User: I want to learn what makes a nanobody better against this target, a DUF4019 domain-containing protein from Trinickia symbiotica.
Target sequence: MRGITGISRVVGACMFAALSTIAHGAEAGASADELLGDATLLLQQIDAGQYATVWQETATFVRAKFTADGFANGLSQSRKAVGAVDHRGWASVTRLIFSHDKAIPDGLYANVDYATWLTDGRVVYEMVSFQLGSDGRWYFTGYAPRLNQGAAPQARVDQKSAQ
Starting nanobody: QVQLVESVGGLVQPGDSLRLSCAASGPTSRFLYLAWFRQVPGKEREFVSHISRDGSTDYADSVEGRFTISRDSAKRTVYLQMNTLAPEDTAAYYCAASLGFSPIARRSEQYYSWGQGTLVTVSS

This is the structural model for those sequences.
Amino acid sequence: MRGITGISRVVGACMFAALSTIAHGAEAGASADELLGDATLLLQQIDAGQYATVWQETATFVRAKFTADGFANGLSQSRKAVGAVDHRGWASVTRLIFSHDKAIPDGLYANVDYATWLTDGRVVYEMVSFQLGSDGRWYFTGYAPRLNQGAAPQARVDQKSAQ
Amino acid sequence: QVQLVESVGGLVQPGDSLRLSCAASGPTSRFLYLAWFRQVPGKEREFVSHISRDGSTDYADSVEGRFTISRDSAKRTVYLQMNTLAPEDTAAYYCAASLGFSPIARRSEQYYSWGQGTLVTVSS
Repeated sequence: MRGITGISRVVGACMFAALSTIAHGAEAGASADELLGDATLLLQQIDAGQYATVWQETATFVRAKFTADGFANGLSQSRKAVGAVDHRGWASVTRLIFSHDKAIPDGLYANVDYATWLTDGRVVYEMVSFQLGSDGRWYFTGYAPRLNQGAAPQARVDQKSAQ
Repeated sequence: QVQLVESVGGLVQPGDSLRLSCAASGPTSRFLYLAWFRQVPGKEREFVSHISRDGSTDYADSVEGRFTISRDSAKRTVYLQMNTLAPEDTAAYYCAASLGFSPIARRSEQYYSWGQGTLVTVSS
């Protein structure tokens, strides 16, 4: 007769290591709220003519294309062409990925596009663009003001010349 | 309001060259970031090239080395020299303008004024 010798002590204490979910700062630049805050501050710096400060927050591949003086002049002239701003209203955020582009480094990018009310009553659109750096911070890449939201015309193969 | 007028395009043979021009006029025309886009019917509009006010240039991969953008600021005119044309270059070509300052100005949403477009046909 098989002796059932003593019920084995169930050493049922498998210590499952508690999985701690640690929030990583590696996604610090991914939040829409952080990006909108960065864009707001950047536009205030552009409005104030603080182009040396903007230069320090500019993506490396952009800084490689310009001198600091050329950058400041280009930004100043783009902002000057908009005119006097009354206020900025709503903004929209678009995120995009570049891959295998010759001119634009691989990675995550973002556009923050403002509706901007001018003191003369017109509404214009100001796009501020950013690259997510390897350090998780957003770096400025461009400023693109527009006098309308920008629908391109349909293709015209028989358009008569105005000239 | 900025107005853009393209030159007349053309019908050419493979390997030929063609030069397009675009004259800008109106308020702010001195501050323009100028670009060329093209569109094949039924396809998305494609970035071709842009030139900033300070002369910095950028090209789509498909045209780099064959096409050259240049600018005459005194005449407020931008040019697109298209060399070594191939059937895949057949499209409606559009001049576009922005007040912007951006090395990623390759998206049509960044441009607020457009020409009427001009057809370039490269026979197959």
How does the starting design sit?

Model: Mostly on its long CDR3 loop. Numbering each chain sequentially, binder Phe101 packs on target Phe66, Phe71, Gly74 and Leu75, and its backbone pairs with target Tyr143. Nearby, binder Leu99 covers target Ala81 and Leu147, and Pro103 lies on target Phe61, Val62 and Lys65. Binder Arg106 forms a salt bridge with target Asp101, while Tyr112 packs on target Arg146 and Leu147. The structures and binding effects here are all model predictions, so experiments might show something different.

User: Take Arg53 to Thr in CDR2 with Tyr112 to Leu in CDR3. Does this mutant hold onto the target any differently?

Model: Arg53 only grazes target Gln77. Tyr112 packs on target Arg146 and Leu147, and its backbone hydrogen-bonds to Asn148. The mutant is predicted to lose hold, so the starting design remains the current lead. No reliable placement emerges, so new contacts can't be read. Losing the aromatic ring at 112 may contribute, but the edits aren't separated.

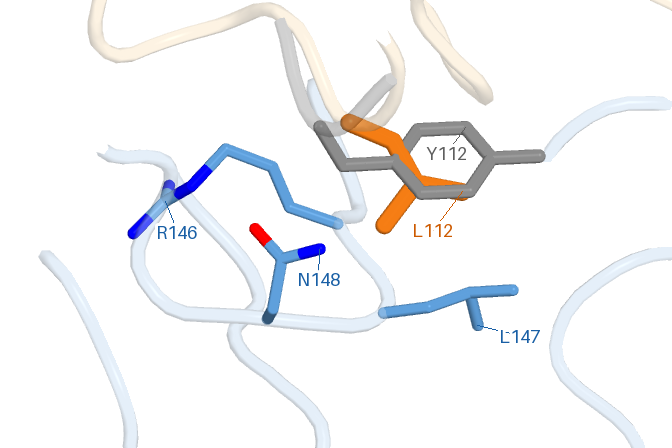
Tyr112 to Leu laid onto the earlier pose, near target Arg146, Leu147 and Asn148; the old side chain is gray, the new one orange and the target's residues blue. The close-ups each come from a single predicted structure, whose polar contacts are dashed; only those that persist from model to model count as bonds in the text.

User: Would Ser98 to Leu plus Gly100 to Leu, both in CDR3, hurt the grip?

Model: Ser98 has no steady target contact. Gly100 sits lightly against target Ser78, Tyr143, Ala144 and Pro145. Yes, the mutant is expected to bind more weakly, and the current lead stays. Its pose is too uncertain to list contacts. A plausible reason is crowding, since leucine adds bulk where glycine has no side chain.

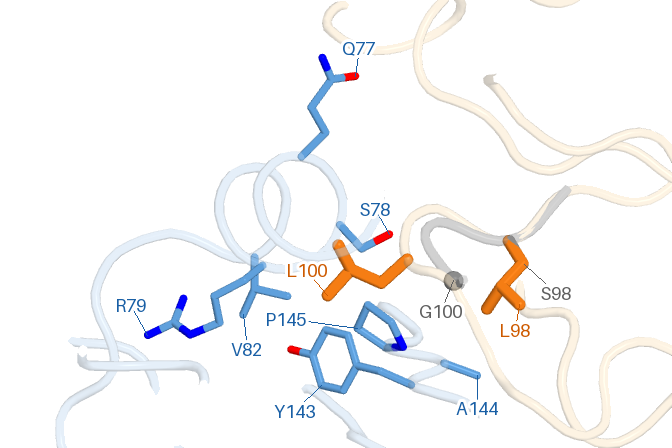
Ser98 to Leu and Gly100 to Leu laid onto the earlier pose, near target Ser78, Tyr143, Ala144 and Pro145.

User: How do three CDR3 edits, Gly100 to Arg, Phe101 to Leu and Tyr112 to Pro, alter recognition?

Model: Gly100 is the light contact just described, Phe101 fills the patch around target Phe66, Phe71, Gly74 and Leu75, and Tyr112 covers target Arg146 and Leu147. Predicted recognition worsens, and the lead is unchanged. Again the model can't place the mutant dependably. Arginine's size and charge at 100 may be part of the trouble, but three simultaneous edits leave the blame open.

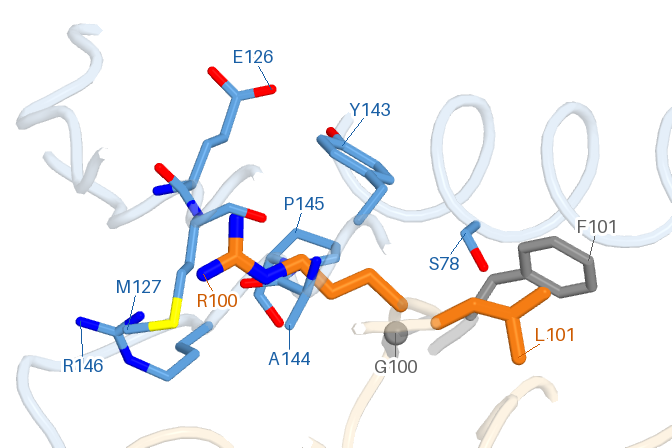
Gly100 to Arg and Phe101 to Leu laid onto the earlier pose, near target Ser78, Tyr143, Ala144 and Pro145.

User: Weaker or stronger: the binder with Arg53 to Ser in CDR2 and Pro103 to Asp in CDR3?

Model: Arg53 grazes target Gln77, while Pro103 packs on target Phe61, Val62 and Lys65. Weaker, by prediction; the current lead stands. The interface isn't resolved well enough to say what replaces those contacts. Aspartate's charge is probably a poor match for the greasy Phe61 and Val62, though the Arg53 edit could also matter.

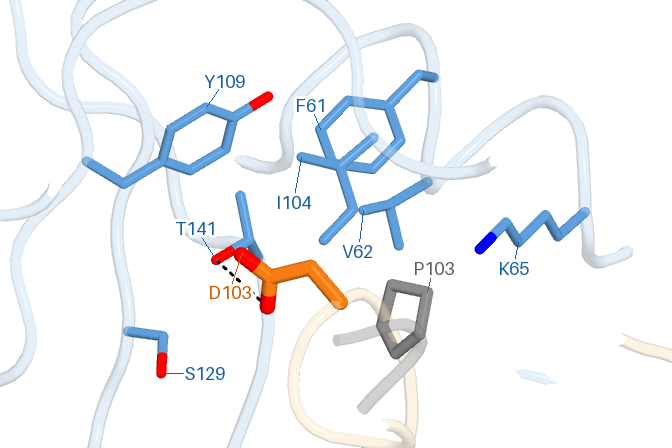
Pro103 to Asp beside target Phe61, Val62, Lys65 and Ile104.

User: Does Arg107 to Phe, in CDR3, raise binding?

Model: Arg107 makes only slight contact with target Leu96. The edit does raise predicted binding, by a large margin, and this mutant becomes the current lead. Phe107 now packs on target Leu96 and Phe98. The pose shifts too, bringing binder Pro41 onto target Ala155. The likely reason is that a nonpolar aromatic suits this greasy strand surface better than a charged arginine.

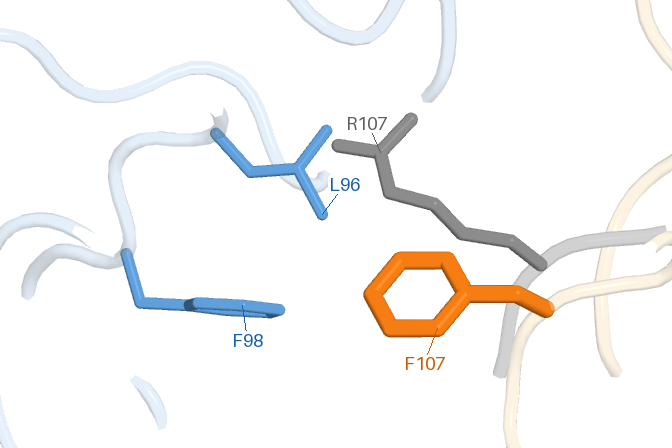
Arg107 to Phe beside target Leu96 and Phe98.

User: If that lead acquires Ile104 to Thr and Arg106 to Tyr, both in CDR3, which way would binding move?

Model: In the current lead, binder Ile104 packs on target Phe61, Ile104 and Tyr109, and Arg106 keeps its salt bridge with target Asp101. Sharply downward, the predictions say, so the lead stays. The mutant has no trustworthy pose. It gives up a greasy side chain and a positive charge together, and either loss could plausibly hurt.

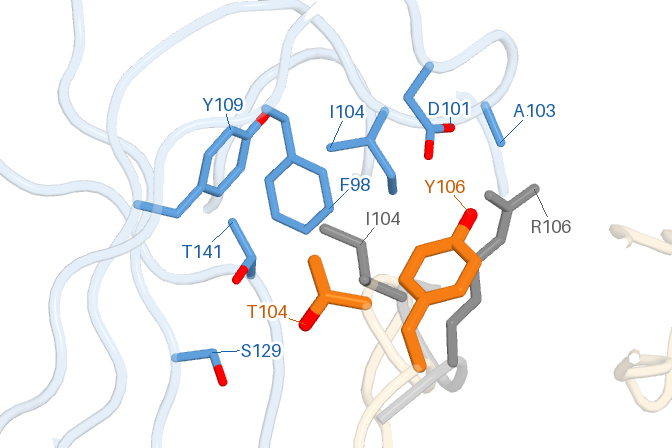
Ile104 to Thr and Arg106 to Tyr near target Asp101, Ile104 and Tyr109.

User: Keep Arg106, then, and change only Ile104 to Phe. Does the binder hold on differently?

Model: The starting contacts are the same: target Phe61, Ile104 and Tyr109. It is predicted to lose hold, and the lead is kept. Phe104 does reach target Phe98, Ile104, Tyr109 and Ser129, but the pose shifts, and binder Leu99 loses target Leu147 while Pro41 loses target Ala155. Perhaps the bigger ring is accommodated only at the expense of those other contacts.

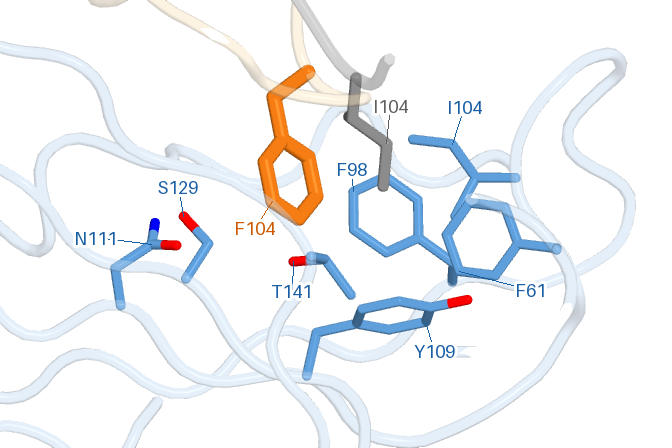
Ile104 to Phe near target Phe61, Phe98, Ile104 and Tyr109.

User: Would Leu99 to Ala, alone in CDR3, hurt the grip?

Model: Leu99 packs on target Ala81 and Leu147, and its backbone hydrogen-bonds to target Ser78. Yes, predicted binding weakens greatly; the current lead stays. Ala99 keeps the backbone bond but not the side-chain packing. Binder Arg30 and Leu32 pick up target Ala81 and Ser78, apparently without making up for the lost greasy surface.

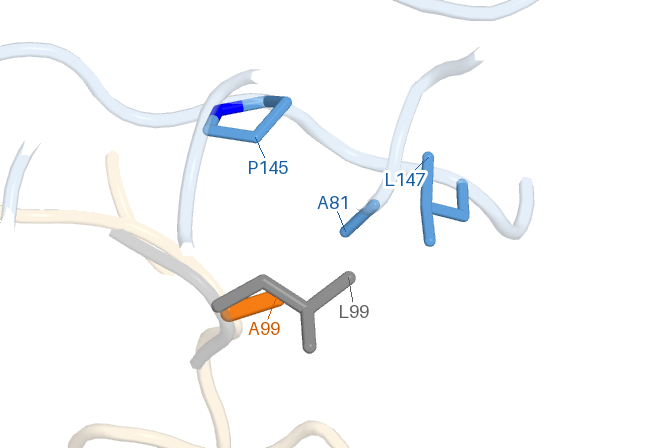
Leu99 to Ala beside target Ala81, Pro145 and Leu147.

User: How about combining Leu99 to Ala and Ile104 to Phe with Ser102 to Gly? How does recognition change?

Model: Leu99 and Ile104 have the contacts already described, and Ser102 packs on target Gly142. Predicted recognition improves, and the triple mutant becomes the current lead. Phe104 now packs on target Phe98, Ile104, Ser129 and Thr141, although the Arg106 salt bridge is lost. Smaller residues at 99 and 102 may let the loop accommodate the larger ring. Ser102 to Gly is never tested alone, so its share is unknown.

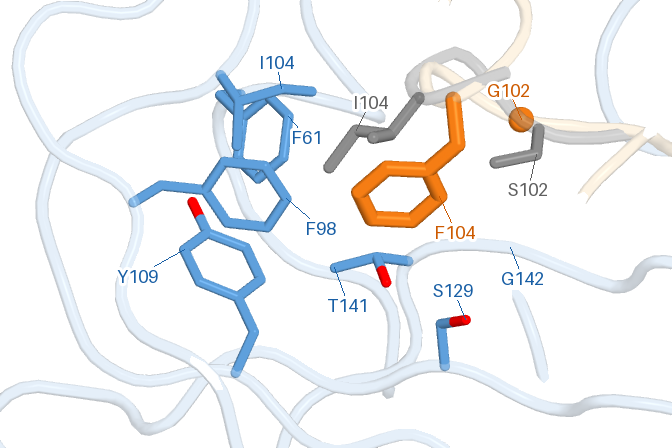
Ile104 to Phe and Ser102 to Gly near target Phe98, Ile104, Ser129, Thr141 and Gly142.

User: Weaker or stronger: that lead with Phe104 to Leu and Arg106 to Gln?

Model: Phe104 packs on the four target residues just named, whereas Arg106 no longer has a steady contact. Much weaker, by prediction, so the lead stays. Leu104 keeps only target Ile104, and Gln106 brushes target Asp101, Ala103 and Ile104. The smaller, non-aromatic side chain at 104 probably covers too little, with the second edit's effect unresolved.

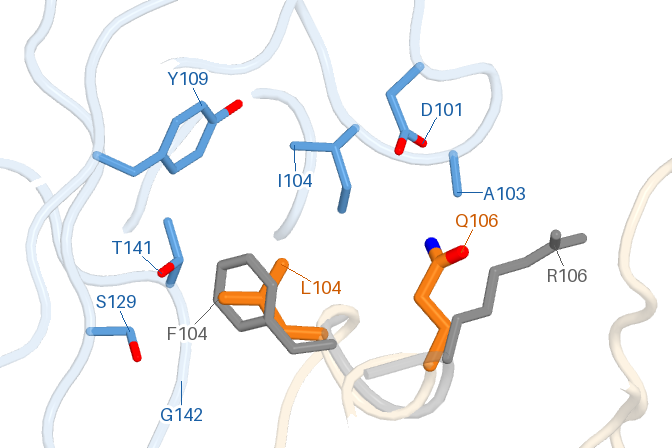
Phe104 to Leu and Arg106 to Gln near target Asp101, Ile104, Ser129 and Thr141.

User: Does pairing Gln110 to Glu with Tyr112 to Trp, both in CDR3, raise binding?

Model: Gln110 lightly touches target Met127 and Ala144; Tyr112 packs on target Arg146 and Leu147. It does, according to the predictions, and both edits enter the current lead. Trp112 adds target Pro145 to its contacts, and Glu110 also comes near target Pro153. Tryptophan's larger aromatic surface is a likely help, but the pair isn't separated.

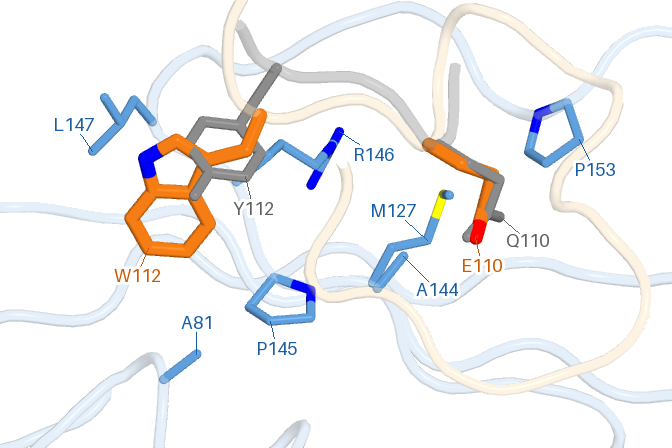
Gln110 to Glu and Tyr112 to Trp near target Ala144, Pro145, Arg146 and Leu147.

User: Suppose the lead takes Ala99 back to Leu and Pro103 to Asn. Which direction?

Model: Ala99 contributes its backbone bond to target Ser78, and Pro103 packs on target Phe61, Val62 and Ile104. Steeply downward, as predicted; the current lead is retained. Leu99 regains target Ala81 and adds Pro145. Asn103 hydrogen-bonds to target Lys65 but drops Val62 and Ile104. Polar asparagine may suit this greasy spot poorly, and Leu99 may crowd the rearranged loop.

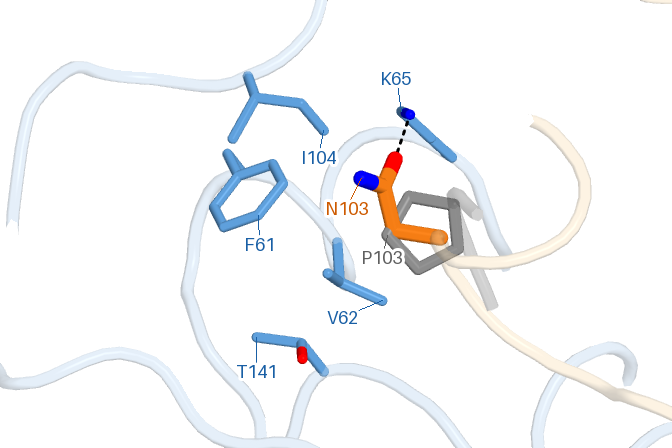
Pro103 to Asn near target Phe61, Val62, Lys65 and Ile104.

User: Does the binder hold on differently with Leu32 to Glu in CDR1 and Phe104 to Met in CDR3?

Model: Leu32 packs on target Ser78, and Phe104 on target Phe98, Ile104, Ser129 and Thr141. Yes, it is predicted to lose much of its hold, and the lead stands. Glu32 finds no steady contact, and Met104 keeps only target Ile104. Loss of the aromatic ring is a reasonable suspect, though Glu32 may share the blame.

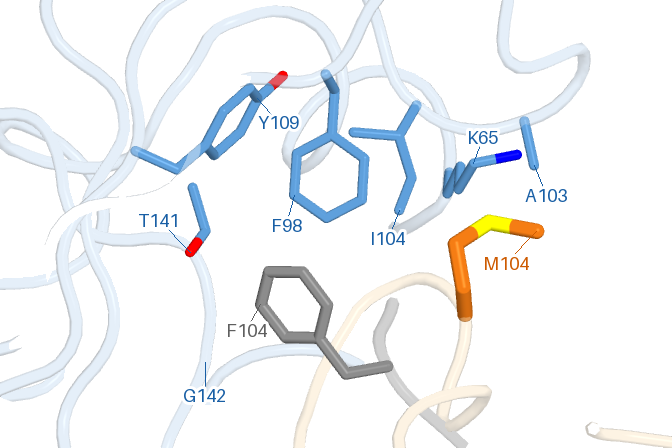
Phe104 to Met near target Phe98, Ile104, Tyr109 and Thr141.

User: Would Gly100 to Trp together with Trp112 to Tyr hurt the grip?

Model: Gly100 still rests lightly on target Ser78, Tyr143, Ala144 and Pro145. Trp112 packs on target Pro145, Arg146 and Leu147. Yes, a large weakening is predicted, and the lead doesn't change. With no dependable pose, the new contacts are unknown. A bulky tryptophan in glycine's place probably crowds the interface, but the change at 112 may add to the loss.

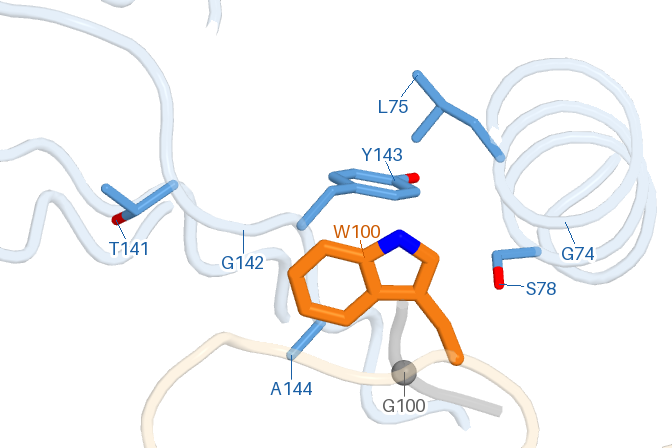
Gly100 to Trp near target Ser78, Gly142, Tyr143 and Ala144.

User: How do Phe101 to Leu and Tyr111 to Ile, both in CDR3, alter recognition?

Model: Phe101 packs on target Phe66, Phe71, Gly74 and Leu75 and pairs through its backbone with Tyr143. Tyr111 brushes target Arg146. Predicted recognition improves, making this the current lead. Both replacements keep their predecessors' contacts, so these don't explain the gain. Elsewhere, the pose shifts and binder Phe31 packs on target Gln77 and Lys80, which may help.

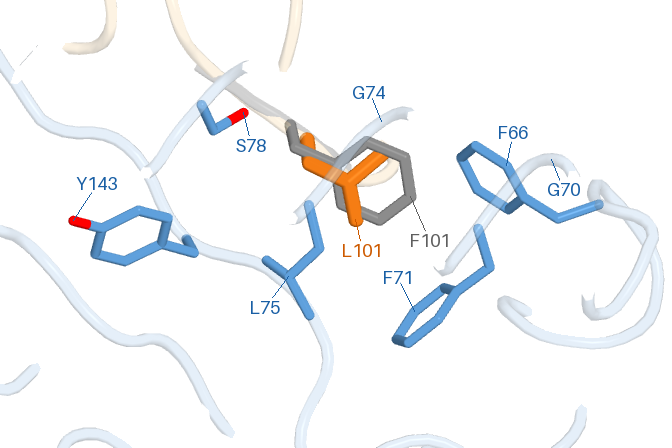
Phe101 to Leu near target Phe66, Phe71, Gly74, Leu75 and Tyr143.

User: Weaker or stronger: the lead with Phe31 to Trp in CDR1, plus Ala99 to Gly and Gly102 to Glu in CDR3?

Model: Phe31 packs on target Gln77, Lys80 and Ala81. Ala99 packs on target Pro145 besides its backbone bond to Ser78, and Gly102 lightly touches target Phe66, Thr141 and Gly142. Far weaker, the predictions say, so the lead holds. The mutant's binding mode is unclear. Glutamate brings bulk and charge to a tight spot, a possible cause among three untested individually.

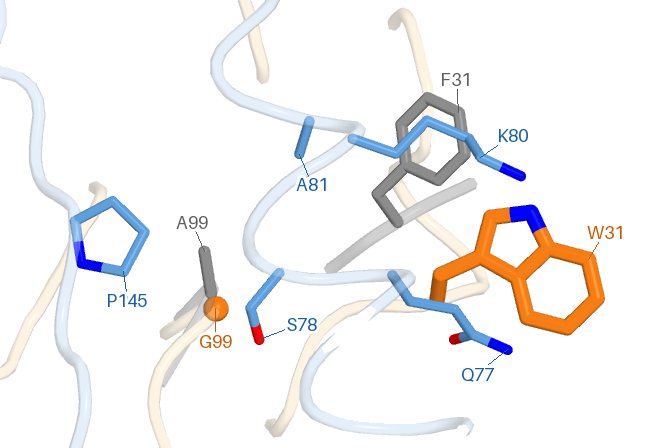
Phe31 to Trp and Ala99 to Gly near target Gln77, Lys80, Ala81 and Pro145.

User: Does the combination of Phe104 to Leu and Glu109 to Arg raise binding?

Model: Phe104 packs on target Phe98, Ile104, Ser129 and Thr141, while Glu109's backbone hydrogen-bonds to target Arg146. It doesn't; predicted binding falls, and the lead is kept. Arg109 retains that bond and adds target Met127, but Leu104 is left with target Ile104 alone. The reduced greasy contact at 104 is the likelier problem, though not proven by this pair.

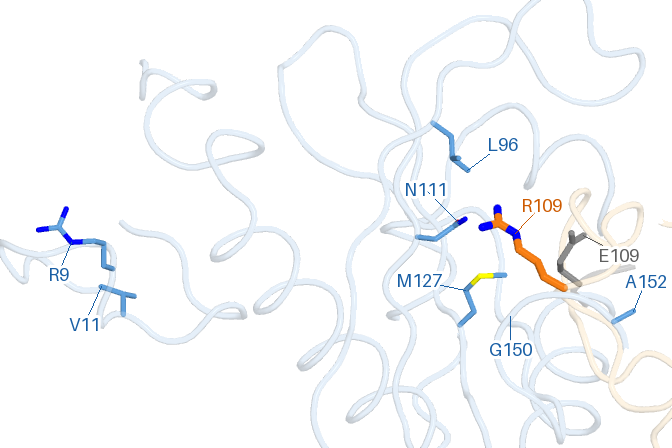
Glu109 to Arg near target Met127, Asn111 and Ala152.

User: And if the lead acquires only Leu32 to Val in CDR1, where does binding go?

Model: Leu32 makes a light contact with target Ala81. Strongly downward, by prediction, so the current lead stays. Val32 lightly touches target Ser78 instead, and the pose shifts. Those small contact changes don't account for so large a drop; valine's different shape may disturb the loop.

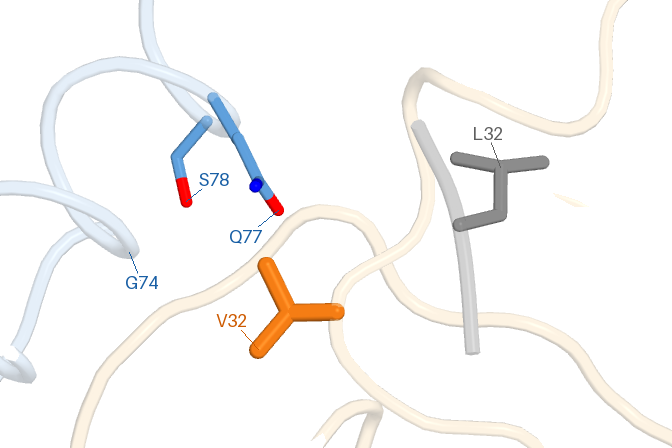
Leu32 to Val, with the old binder laid onto the new pose, near target Gly74, Gln77 and Ser78.

User: Which design ends up best, and how does it compare with the start?

Model: The one that adds Phe101 to Leu and Tyr111 to Ile. It also carries Arg107 to Phe, Leu99 to Ala, Ser102 to Gly, Ile104 to Phe, Gln110 to Glu and Tyr112 to Trp. It is predicted to bind far better than the starting design.
Final sequence: QVQLVESVGGLVQPGDSLRLSCAASGPTSRFLYLAWFRQVPGKEREFVSHISRDGSTDYADSVEGRFTISRDSAKRTVYLQMNTLAPEDTAAYYCAASAGLGPFARFSEEIWSWGQGTLVTVSS

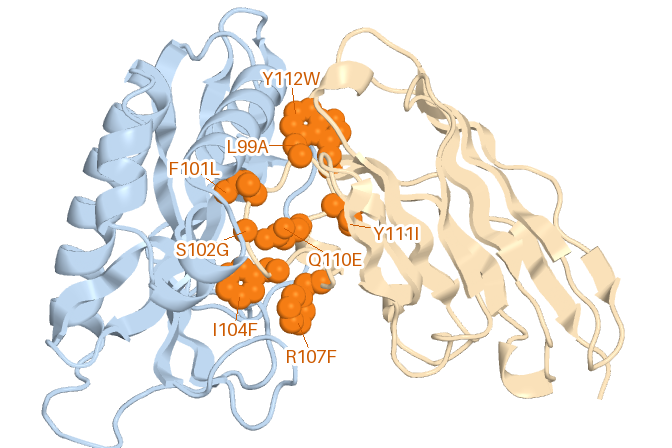
The whole final complex, with the target pale blue, the binder pale orange and the side chains that differ from the start as orange spheres.

User: So what does this target want from a binder?

Model: The predictions favor a mostly greasy CDR3 with carefully matched sizes. At 101, a nonpolar side chain fits the helical pocket of target Phe66, Phe71, Gly74 and Leu75; both Phe and Leu make those contacts. At 107, Phe on the target's strand surface is the clearest gain, because it is tested alone.

At 104, Phe is favored once 99 and 102 are small; by itself it is predicted to hurt. Leu, Met and Thr all fare worse there, though always alongside other edits. Ala99 likewise depends on its partners. At 103, keep Pro against target Phe61 and Val62, since Asp and Asn both appear in weaker mutants. At 112, a broad aromatic, best as Trp, suits target Pro145, Arg146 and Leu147.

Leave 100 as Gly: Leu, Arg and Trp all accompany losses. Keep Leu32, since even Val alone is predicted to cost a lot. Backbone bonds from 99 to target Ser78, from 101 to Tyr143 and from 109 to Arg146 are worth preserving. Avoid bulk in the tight glycine positions and polar or charged side chains in the greasy patches, remembering that most of these warnings come from combined edits.